Let's begin with a glutamate. It sits on a strand just past a helix, where it offers hydrogen bonds beside a patch of hydrophobic side chains. It belongs to our target, an ACT domain-containing protein from a Candidatus Bathyarchaeota archaeon.

Here is the target: MFILLSSSNGKITIPIRELNIDDGCFLVYKHGKKLMLKRIGDLNDVVVYVRVQVNNVPGIKANVMLKLAEYSELKTAKFEEKGEEIIIHLVVKVIDNNFFRKISDDLRETLHVKKCDISILNHSLD

And here is the starting binder, an antibody Fv: VH: QVQLVQSGAEVKKPGASVKVSCETSGYITSNYAISWVRQAPGHGLEWMGWISLADGDTNYAQKLQGRVTMTTDTSTSTAYMELRSLRSDDTAVYYCARMFYWLGILLYWGQGTLVTVSS VL: DIQMTQSPSSVSASVGDRVTITCRASQGINIELAWFQHKPGKAPKLLIYAASQLFSGVPSRFSGSGSGTDFTLTISSLQPEDFATYYCQQYDSEELTFGQGTRLEIK

This is the structural model for those sequences.
């Protein structure tokens, strides 16, 4: 089944129910000239972008991901390897009330973690 | 504490099927899958496959394709492994393990279930 | 499949000894290797992941090293509770495979 959509005022409207896709929040990103959509949770879920700058040492990716998995559900992981450093990009759904208090401190206390930035992804309106 | 509790020992005849259950504690998330591993008497550990509790996605060991089915019941946080067309060399202790889905690391294991196949 | 070969198949040692167990992969697996301890009648326990990373609650006398095809588990000062069978396991491929095991026995 094909659906042809037109843009209006720099936006497109996707009739997700006609495509048998449930309501929720969607992560949207560009891959080359393609737009990619991924349903990552329900409308009321708290979705967080976590950016971790680390030294490139054995096991560091696993250690960061395992720590985040204690308090959140991992939705995407992307790694930028820059020789002696890695930037780890994660989008996670929060599942623990203590996420913001614990995870920032836990990551900053982890050996070889240089910087950790955490930001809530706000829904795009209008 | 993560706990995995498996169903009790079973005795089966060749040609039968067995279904082992594995109940896990804690929240169900897509971070983890349940991996199944068996150990025959006098042998080492053999991986059988895994199933995601969150969406039921599966990956079976090539050797067991066509004989194994893994299922889940998310309401009870339980994974199941069914092995069909049993042979005497399927006699083993069957373990479930909580696997970190993103990497395949087997973090915590169940107590094991002895399945004996005898004619 | 990636074949995992452990050496030795068994070792006899005394409390306080330093014990080294090796594991060889049939092809490069980077650092995607785990070590497990298994005692009869009990669940296996994860000791080491990513070749060298101690799992939570594992005593510091356990250590792992290696990358590529050759890996080592070391127990620096053997304790009575360490007598068990030890397995390496690769998770580089979708087909997870284990070494055949190394039995560590009391001398």
């Amino acid at each position: 089944m094909f659906i042809l959509l037109s843009s209006s005022n720099g936006k497109i409207t996707i009739p997700i129910r006609e495509l048998n896709i449930d309501d929720g929040c969607f992560l949207v990103y560009k891959h080359g000239k393609k737009l990619m959509l991924k349903r990552i949770g329900d409308l009321n879920d708290v979705v967080v972008y976590v950016r971790v700058q680390v030294n490139n040492v054995p096991g560091i990716k696993a250690n960061v991901m395992l720590k985040l998995a204690e308090y959140s559900e991992l939705k995407t992981a992307k790694f930028e390897e820059k020789g002696e450093e890695i930037i780890i990009h994660l989008v996670v759904k929060v599942i623990d009330n203590n996420f913001f208090r614990k995870i920032s401190d836990d990551l900053r206390e982890t050996l070889h973690v240089k910087k950790c930035d955490i930001s809530i992804l706000n829904h795009s309106l209008d | 504490q993560v706990q995995l509790v498996q169903s009790g020992a079973e005795v089966k005849k060749p040609g039968a099927s067995v279904k082992v259950s594995c109940e896990t504690s804690g929240y169900i998330t897509s971070n983890y899958a349940i991996s199944w591993v068996r150990q025959a008497p006098g042998h080492g550990l053999e991986w059988m496959g895994w199933i995601s509790l969150a969406d039921g996605d599966t990956n079976y060991a090539q050797k067991l394709q066509g004989r194994v089915t893994m299922t889940t019941d998310t309401s009870t946080s339980t994974a199941y492994m069914e092995l069909r067309s049993l042979r005497s060399d399927d006699t083993a202790v069957y373990y479930c393990a909580r696997m970190f889905y993103w990497l395949g690391i087997l973090l915590y294991w169940g107590q094991g279930t002895l399945v004996t196949v005898s004619s | 499949d990636i074949q995992m070969t452990q050496s030795p198949s068994s070792v006899s040692a005394s409390v306080g000894d330093r014990v080294t167990i090796t594991c060889r992969a049939s092809q490069g697996i980077n650092i995607e290797l785990a070590w497990f301890q298994h005692k009869p009648g009990k669940a296996p326990k994860l000791l080491i992941y990513a070749a060298s990373q101690l799992f939570s609650g594992v005593p510091s006398r356990f250590s792992g090293s290696g990358s590529g095809t050759d890996f080592t588990l070391t127990i620096s000062s053997l304790q009575p509770e360490d007598f068990a069978t030890y397995y390496c396991q690769q998770y580089d491929s979708e087909e997870l495979t284990f070494g055949q095991g190394t039995r560590l026995e009391i001398k």

Every structure I describe is modeled, so every effect on binding is a prediction, not a measurement. Numbering runs sequentially along each chain. Residues marked heavy or light are the antibody's, and the rest are the target's.

Our glutamate is E73, and heavy CDR-H1 gathers around it. CDR-H3 lies across the helix bearing A62, M65, L66 and A69 and reaches the strand at L74. The light chain meets the start of that helix and the preceding loop, at P58 and G59. Each trial modifies the running best, initially this starting design.

We open with light Y49Q and light A50T. The framework tyrosine rests against A62, L66 and N63, hydrogen bonding to the asparagine, while the CDR-L2 alanine grazes G59. Computed against the running best, the outcome is strongly negative for binding. The variant has no reliable placement on the target. Glutamine may miss the ring's broad surface, or threonine may crowd the loop; this pair cannot tell us which.

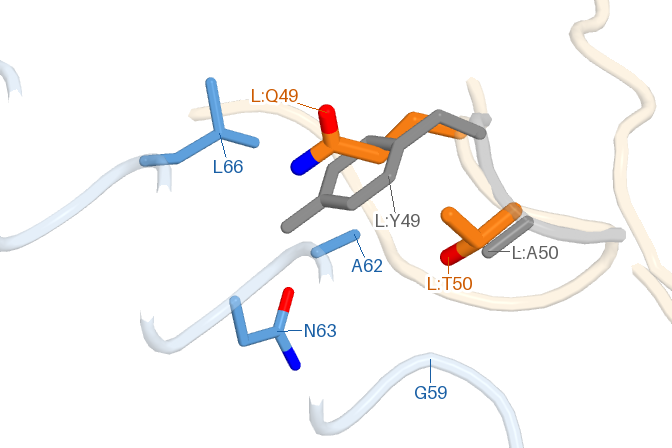
Light Y49Q and A50T are overlaid on the earlier pose near G59, A62, N63 and L66, with old side chains gray, new ones orange and target residues blue. Only one of the repeated predictions is pictured each time, with dashes for its possible hydrogen bonds; the text follows the consensus of the predictions, so the two can differ.

Now take heavy I105L, in CDR-H3, where the isoleucine only brushes L66. This replacement is expected to leave binding about as it is. Leucine brushes L66 too, so moving a branch on such a peripheral side chain seems to matter little. We keep the isoleucine.

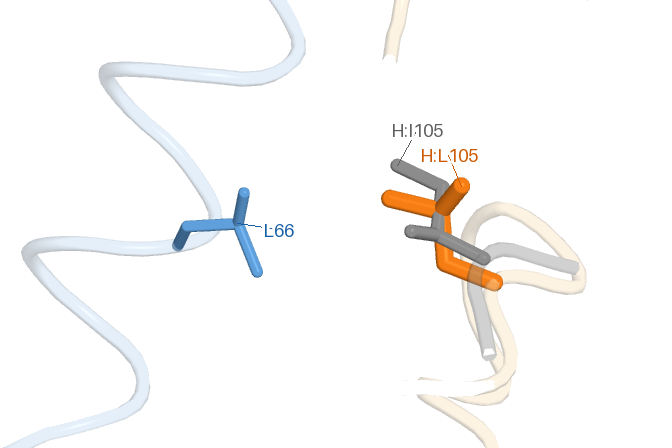
Heavy I105L is shown beside L66.

The next trial pairs heavy L107I with light Y49D. Both original residues lean on L66, and the tyrosine also holds A62 and N63. The variant's predicted affinity is far lower than that of the running best, and its position on the target becomes uncertain. Aspartate would put a short, charged group against a mostly nonpolar surface, a plausible cost, though the isoleucine may contribute.

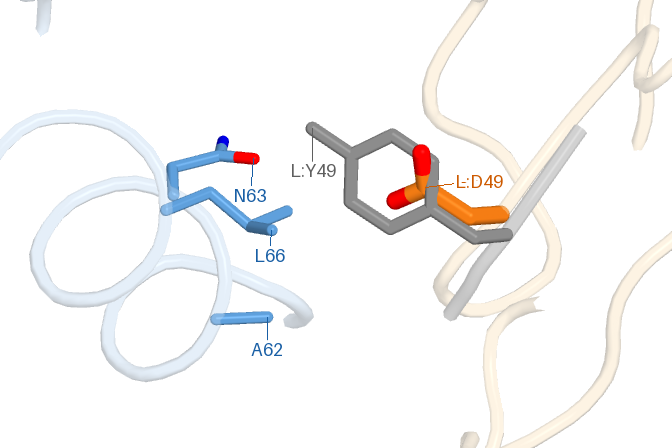
Light Y49D is superimposed on the earlier pose, with A62, N63 and L66.

Consider light S52N, in CDR-L2, with light D92Y, in CDR-L3. Neither original residue touches the target consistently. With these replacements, modeled binding appears essentially unaffected. The asparagine just reaches P58 and G59, the new tyrosine finds no lasting partner, and light Y49 loses its hold on N63. That hydrogen bond may therefore be dispensable. Neither replacement is kept.

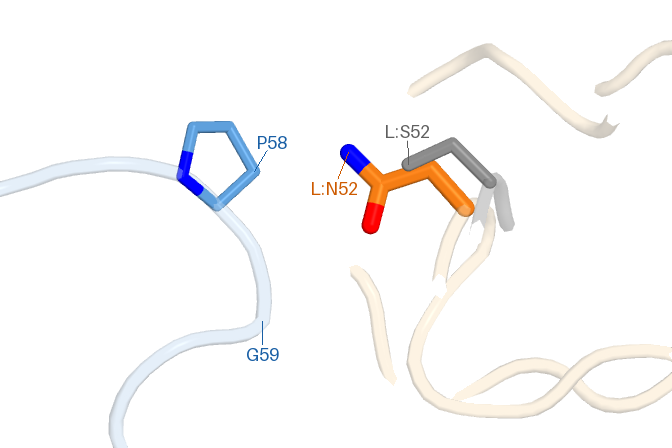
Light S52N appears next to P58 and G59.

We turn to CDR-H1, with heavy S30Y and heavy N31L. The serine hydrogen bonds to E73, including through backbone. The asparagine lies against A69 and E73 and bonds to the backbone of A69, S72 and L74. In predicted binding, the advantage goes to the running best, by a wide margin. No dependable complex emerges. Leucine's side chain cannot make the asparagine's hydrogen bonds, and tyrosine may be too long to stand in for serine, so either could be responsible.

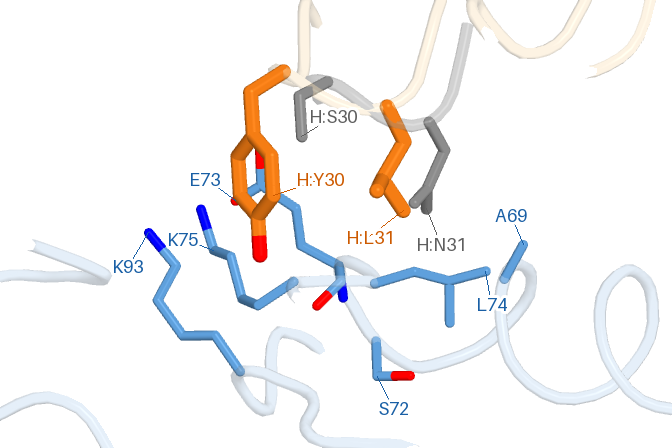
Heavy S30Y and N31L are laid over the earlier pose among A69, S72, E73, L74, K75 and K93.

Next come heavy Y32P and, again, light A50T. The CDR-H1 tyrosine skims A69, and the alanine skims G59. The computed outcome is heavily negative for binding, with no settled pose. Such faint contacts hardly explain it. Proline might distort CDR-H1, or threonine might lack room by the target's loop.

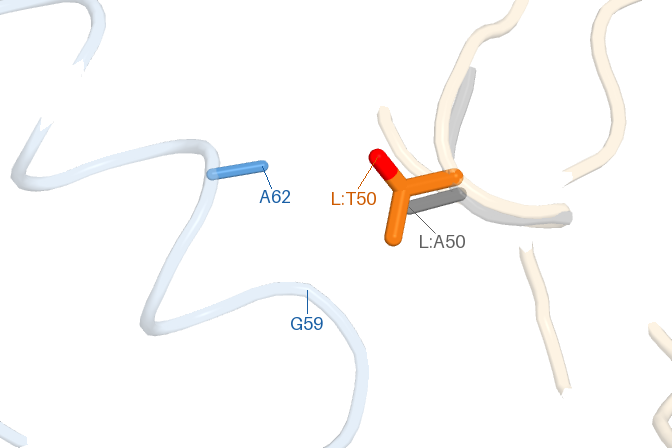
Light A50T is placed on the earlier pose, near G59 and A62.

Heavy F100D is a single replacement in CDR-H3, where the phenylalanine nestles among M65, L66, A69 and L74. It is expected to weaken binding severely, and the model can no longer place the antibody with confidence. Here we can assign the effect to one position. Aspartate presumably leaves the hydrophobic patch unfilled and brings a charge that is costly to bury.

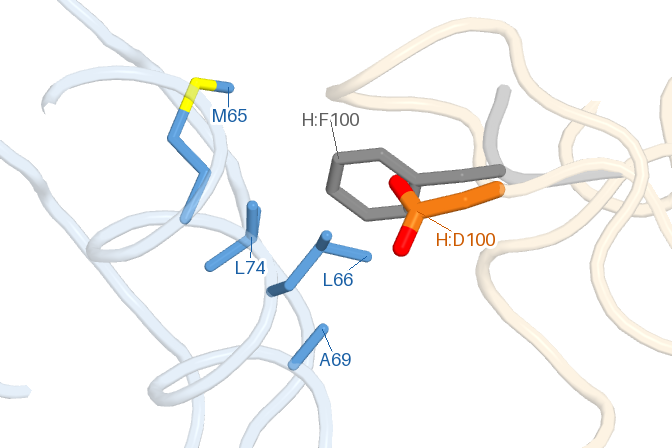
Heavy F100D is overlaid on the earlier pose, facing M65, L66, A69 and L74.

Now combine heavy S30G with light Y49I. The serine engages E73, and the tyrosine covers A62, N63 and L66. Predicted affinity comes out much lower than for the running best, without a trustworthy pose. Glycine gives up a hydroxyl and loosens the loop, while isoleucine is hydrophobic but lacks a flat ring. All three replacements of light Y49 have fared badly, which suggests the ring matters, but each came with a second change.

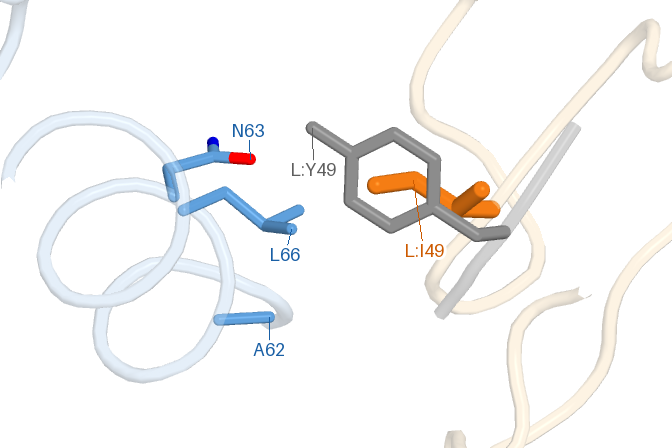
Light Y49I is set onto the earlier pose alongside A62, N63 and L66.

Our next pair is heavy T29I and heavy F100L. The CDR-H1 threonine rests on E73, and the phenylalanine occupies the patch between helix and strand. In their presence, modeled binding appears greatly diminished, and the arrangement of the complex is unclear. Leucine carries no charge, so perhaps this patch also requires a ring's size and shape. However, losing the threonine's hydroxyl beside a glutamate could matter too.

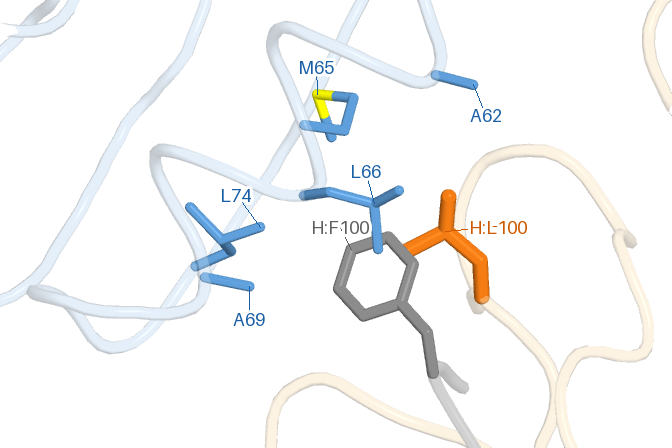
Heavy F100L is drawn with A62, M65, L66, A69 and L74.

Staying in CDR-H3, we try heavy L103F, where the leucine contacts only A62. On predicted binding, the advantage goes to the variant. Phenylalanine keeps A62 and extends to K61 and M65, although light Q53 loses its hydrogen bond to N63. The larger ring probably covers more of the helix, including the nonpolar stem of the lysine. This becomes the running best.

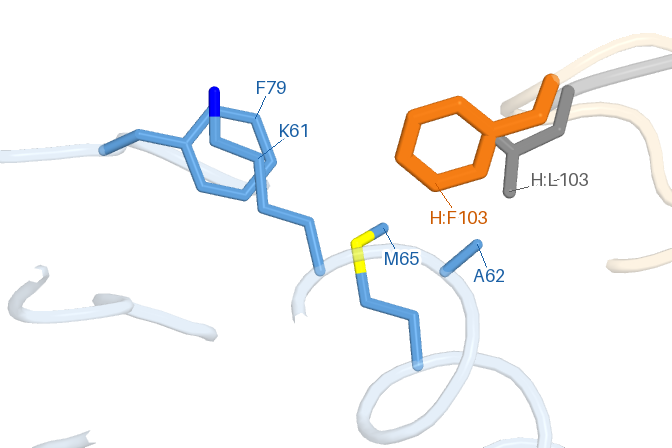
Heavy L103F is shown among K61, A62, M65 and F79.

From there we test heavy F100L with heavy F103Y. The first ring contacts M65, L66, A69 and L74, and the second K61, A62 and M65. The computed result is sharply negative for binding, with no convincing pose. Both variants containing heavy F100L have now fallen far behind, so I suspect the leucine. Tyrosine's hydroxyl might also sit poorly here, but we have not seen it alone.

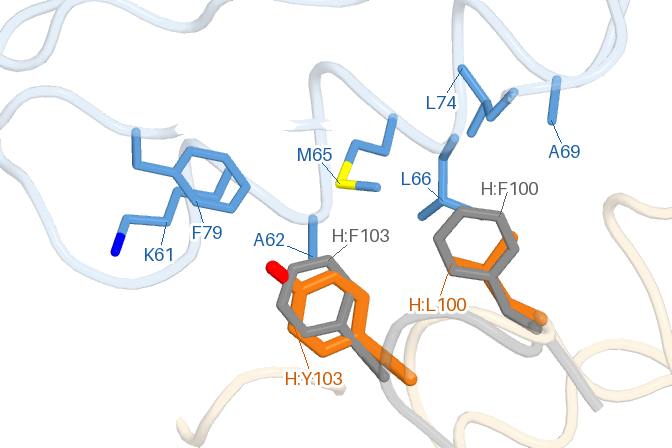
Heavy F100L and F103Y appear with K61, A62, M65, L66, A69, L74 and F79.

Then we have heavy Y32F and light A50L. The tyrosine sits at the fringe of A69 and E70, and the alanine at the fringe of G59. The pair is expected to weaken binding greatly, and the pose is again unresolved. Every enlargement of light A50 has accompanied a large loss, consistent with tight space near G59. Still, the missing tyrosine hydroxyl remains another explanation.

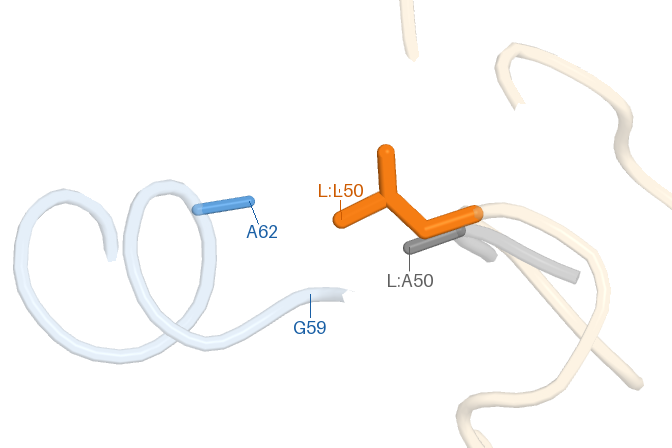
Light A50L is shown near G59 and A62.

Now look at heavy Y101R, in CDR-H3, and light Y91N, in CDR-L3. Neither tyrosine makes a persistent contact with the target. The variant's predicted affinity is higher than that of the running best. The new residues make no such contact either, so contacts do not explain the gain. An effect on loop shape is conceivable. We carry both replacements forward.

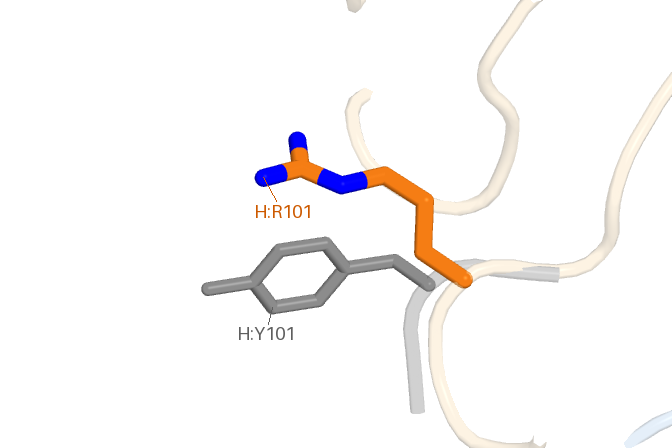
Heavy Y101R is shown with no target residue close enough to draw.

We follow with heavy S30T and heavy G104K. The serine hydrogen bonds to E73, while the CDR-H3 glycine has no regular partner on the target. With this pair, modeled binding appears enhanced. Threonine preserves the hydrogen bonds and also nestles against E73, while the lysine stays clear of the target. Unlike glycine or tyrosine, threonine keeps a hydroxyl close to the backbone, which may be what suits this spot. We cannot divide the credit, and both join the running best.

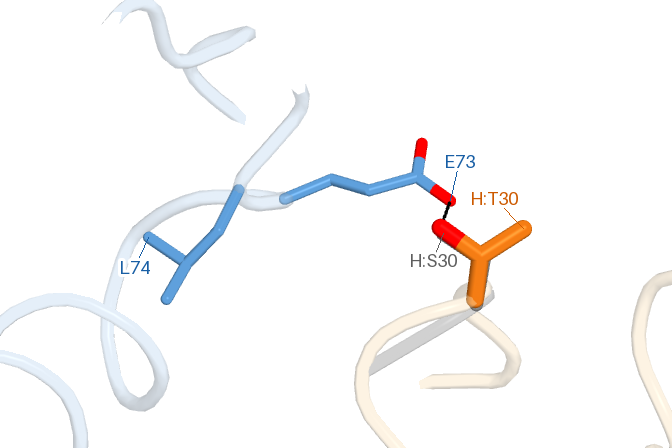
Heavy S30T is drawn beside E73 and L74.

Take light D92Y again, now with light E95P. Both acidic residues lie in CDR-L3, without sustained target contact. In predicted binding, variant and running best are roughly tied. The tyrosine and proline do not engage the target either, which likely explains the indifference. The running best stands.

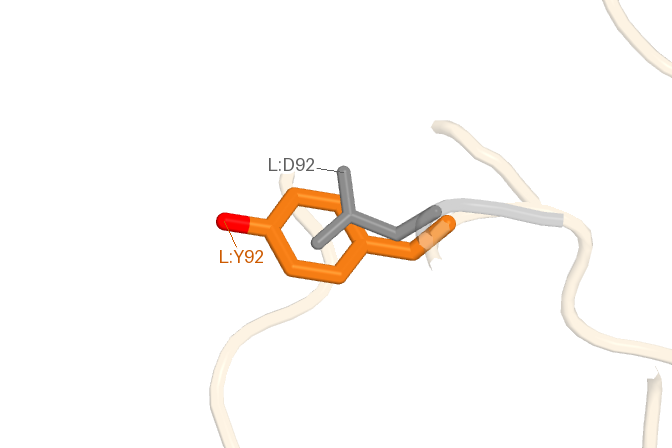
Light D92Y is shown with no target residue within drawing range.

The best design overall therefore carries heavy S30T, Y101R, L103F and G104K, plus light Y91N. It is predicted to bind far better than the start, with a confidently modeled interface.

Here is its sequence: VH: QVQLVQSGAEVKKPGASVKVSCETSGYITTNYAISWVRQAPGHGLEWMGWISLADGDTNYAQKLQGRVTMTTDTSTSTAYMELRSLRSDDTAVYYCARMFRWFKILLYWGQGTLVTVSS VL: DIQMTQSPSSVSASVGDRVTITCRASQGINIELAWFQHKPGKAPKLLIYAASQLFSGVPSRFSGSGSGTDFTLTISSLQPEDFATYYCQQNDSEELTFGQGTRLEIK

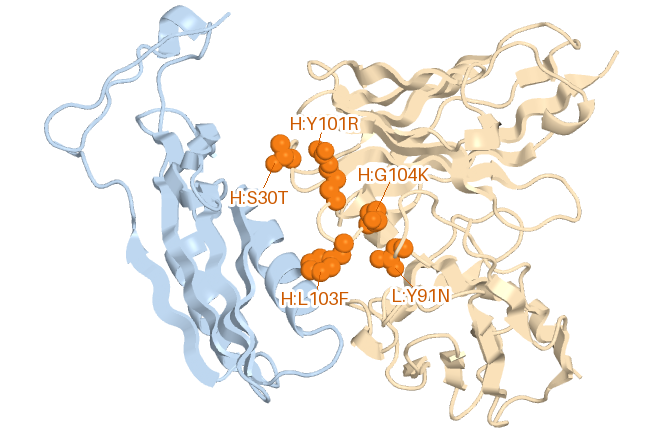
The final complex is shown with the target pale blue, the binder pale orange and the side chains that differ from the start as orange spheres.

So what does this target want? The predictions favor aromatic rings over its hydrophobic face: heavy F100 among M65, L66, A69 and L74, and heavy F103 across K61, A62 and M65. Those two positions have the cleanest evidence. Heavy W102, never varied, spans M65 and the strand from L74 to A77, while light Y49 and heavy L107 cover L66.

Around our glutamate, the predictions favor compact polar side chains, with heavy T30 bonding to E73 and heavy N31 to the backbone of S72 and L74. In the final model, heavy Y32 also bonds to the backbone of A69, and heavy Y27 reaches I95 and bonds to D96. At the other end, light I31 and Q53 hold the loop at P58.

Above all, the predictions argue against trading heavy F100 for a small, charged residue. More tentatively, because these changes came in pairs, they discourage removing the rings at heavy 100 and light 49, enlarging light A50, or stripping CDR-H1 of its hydrogen-bonding groups.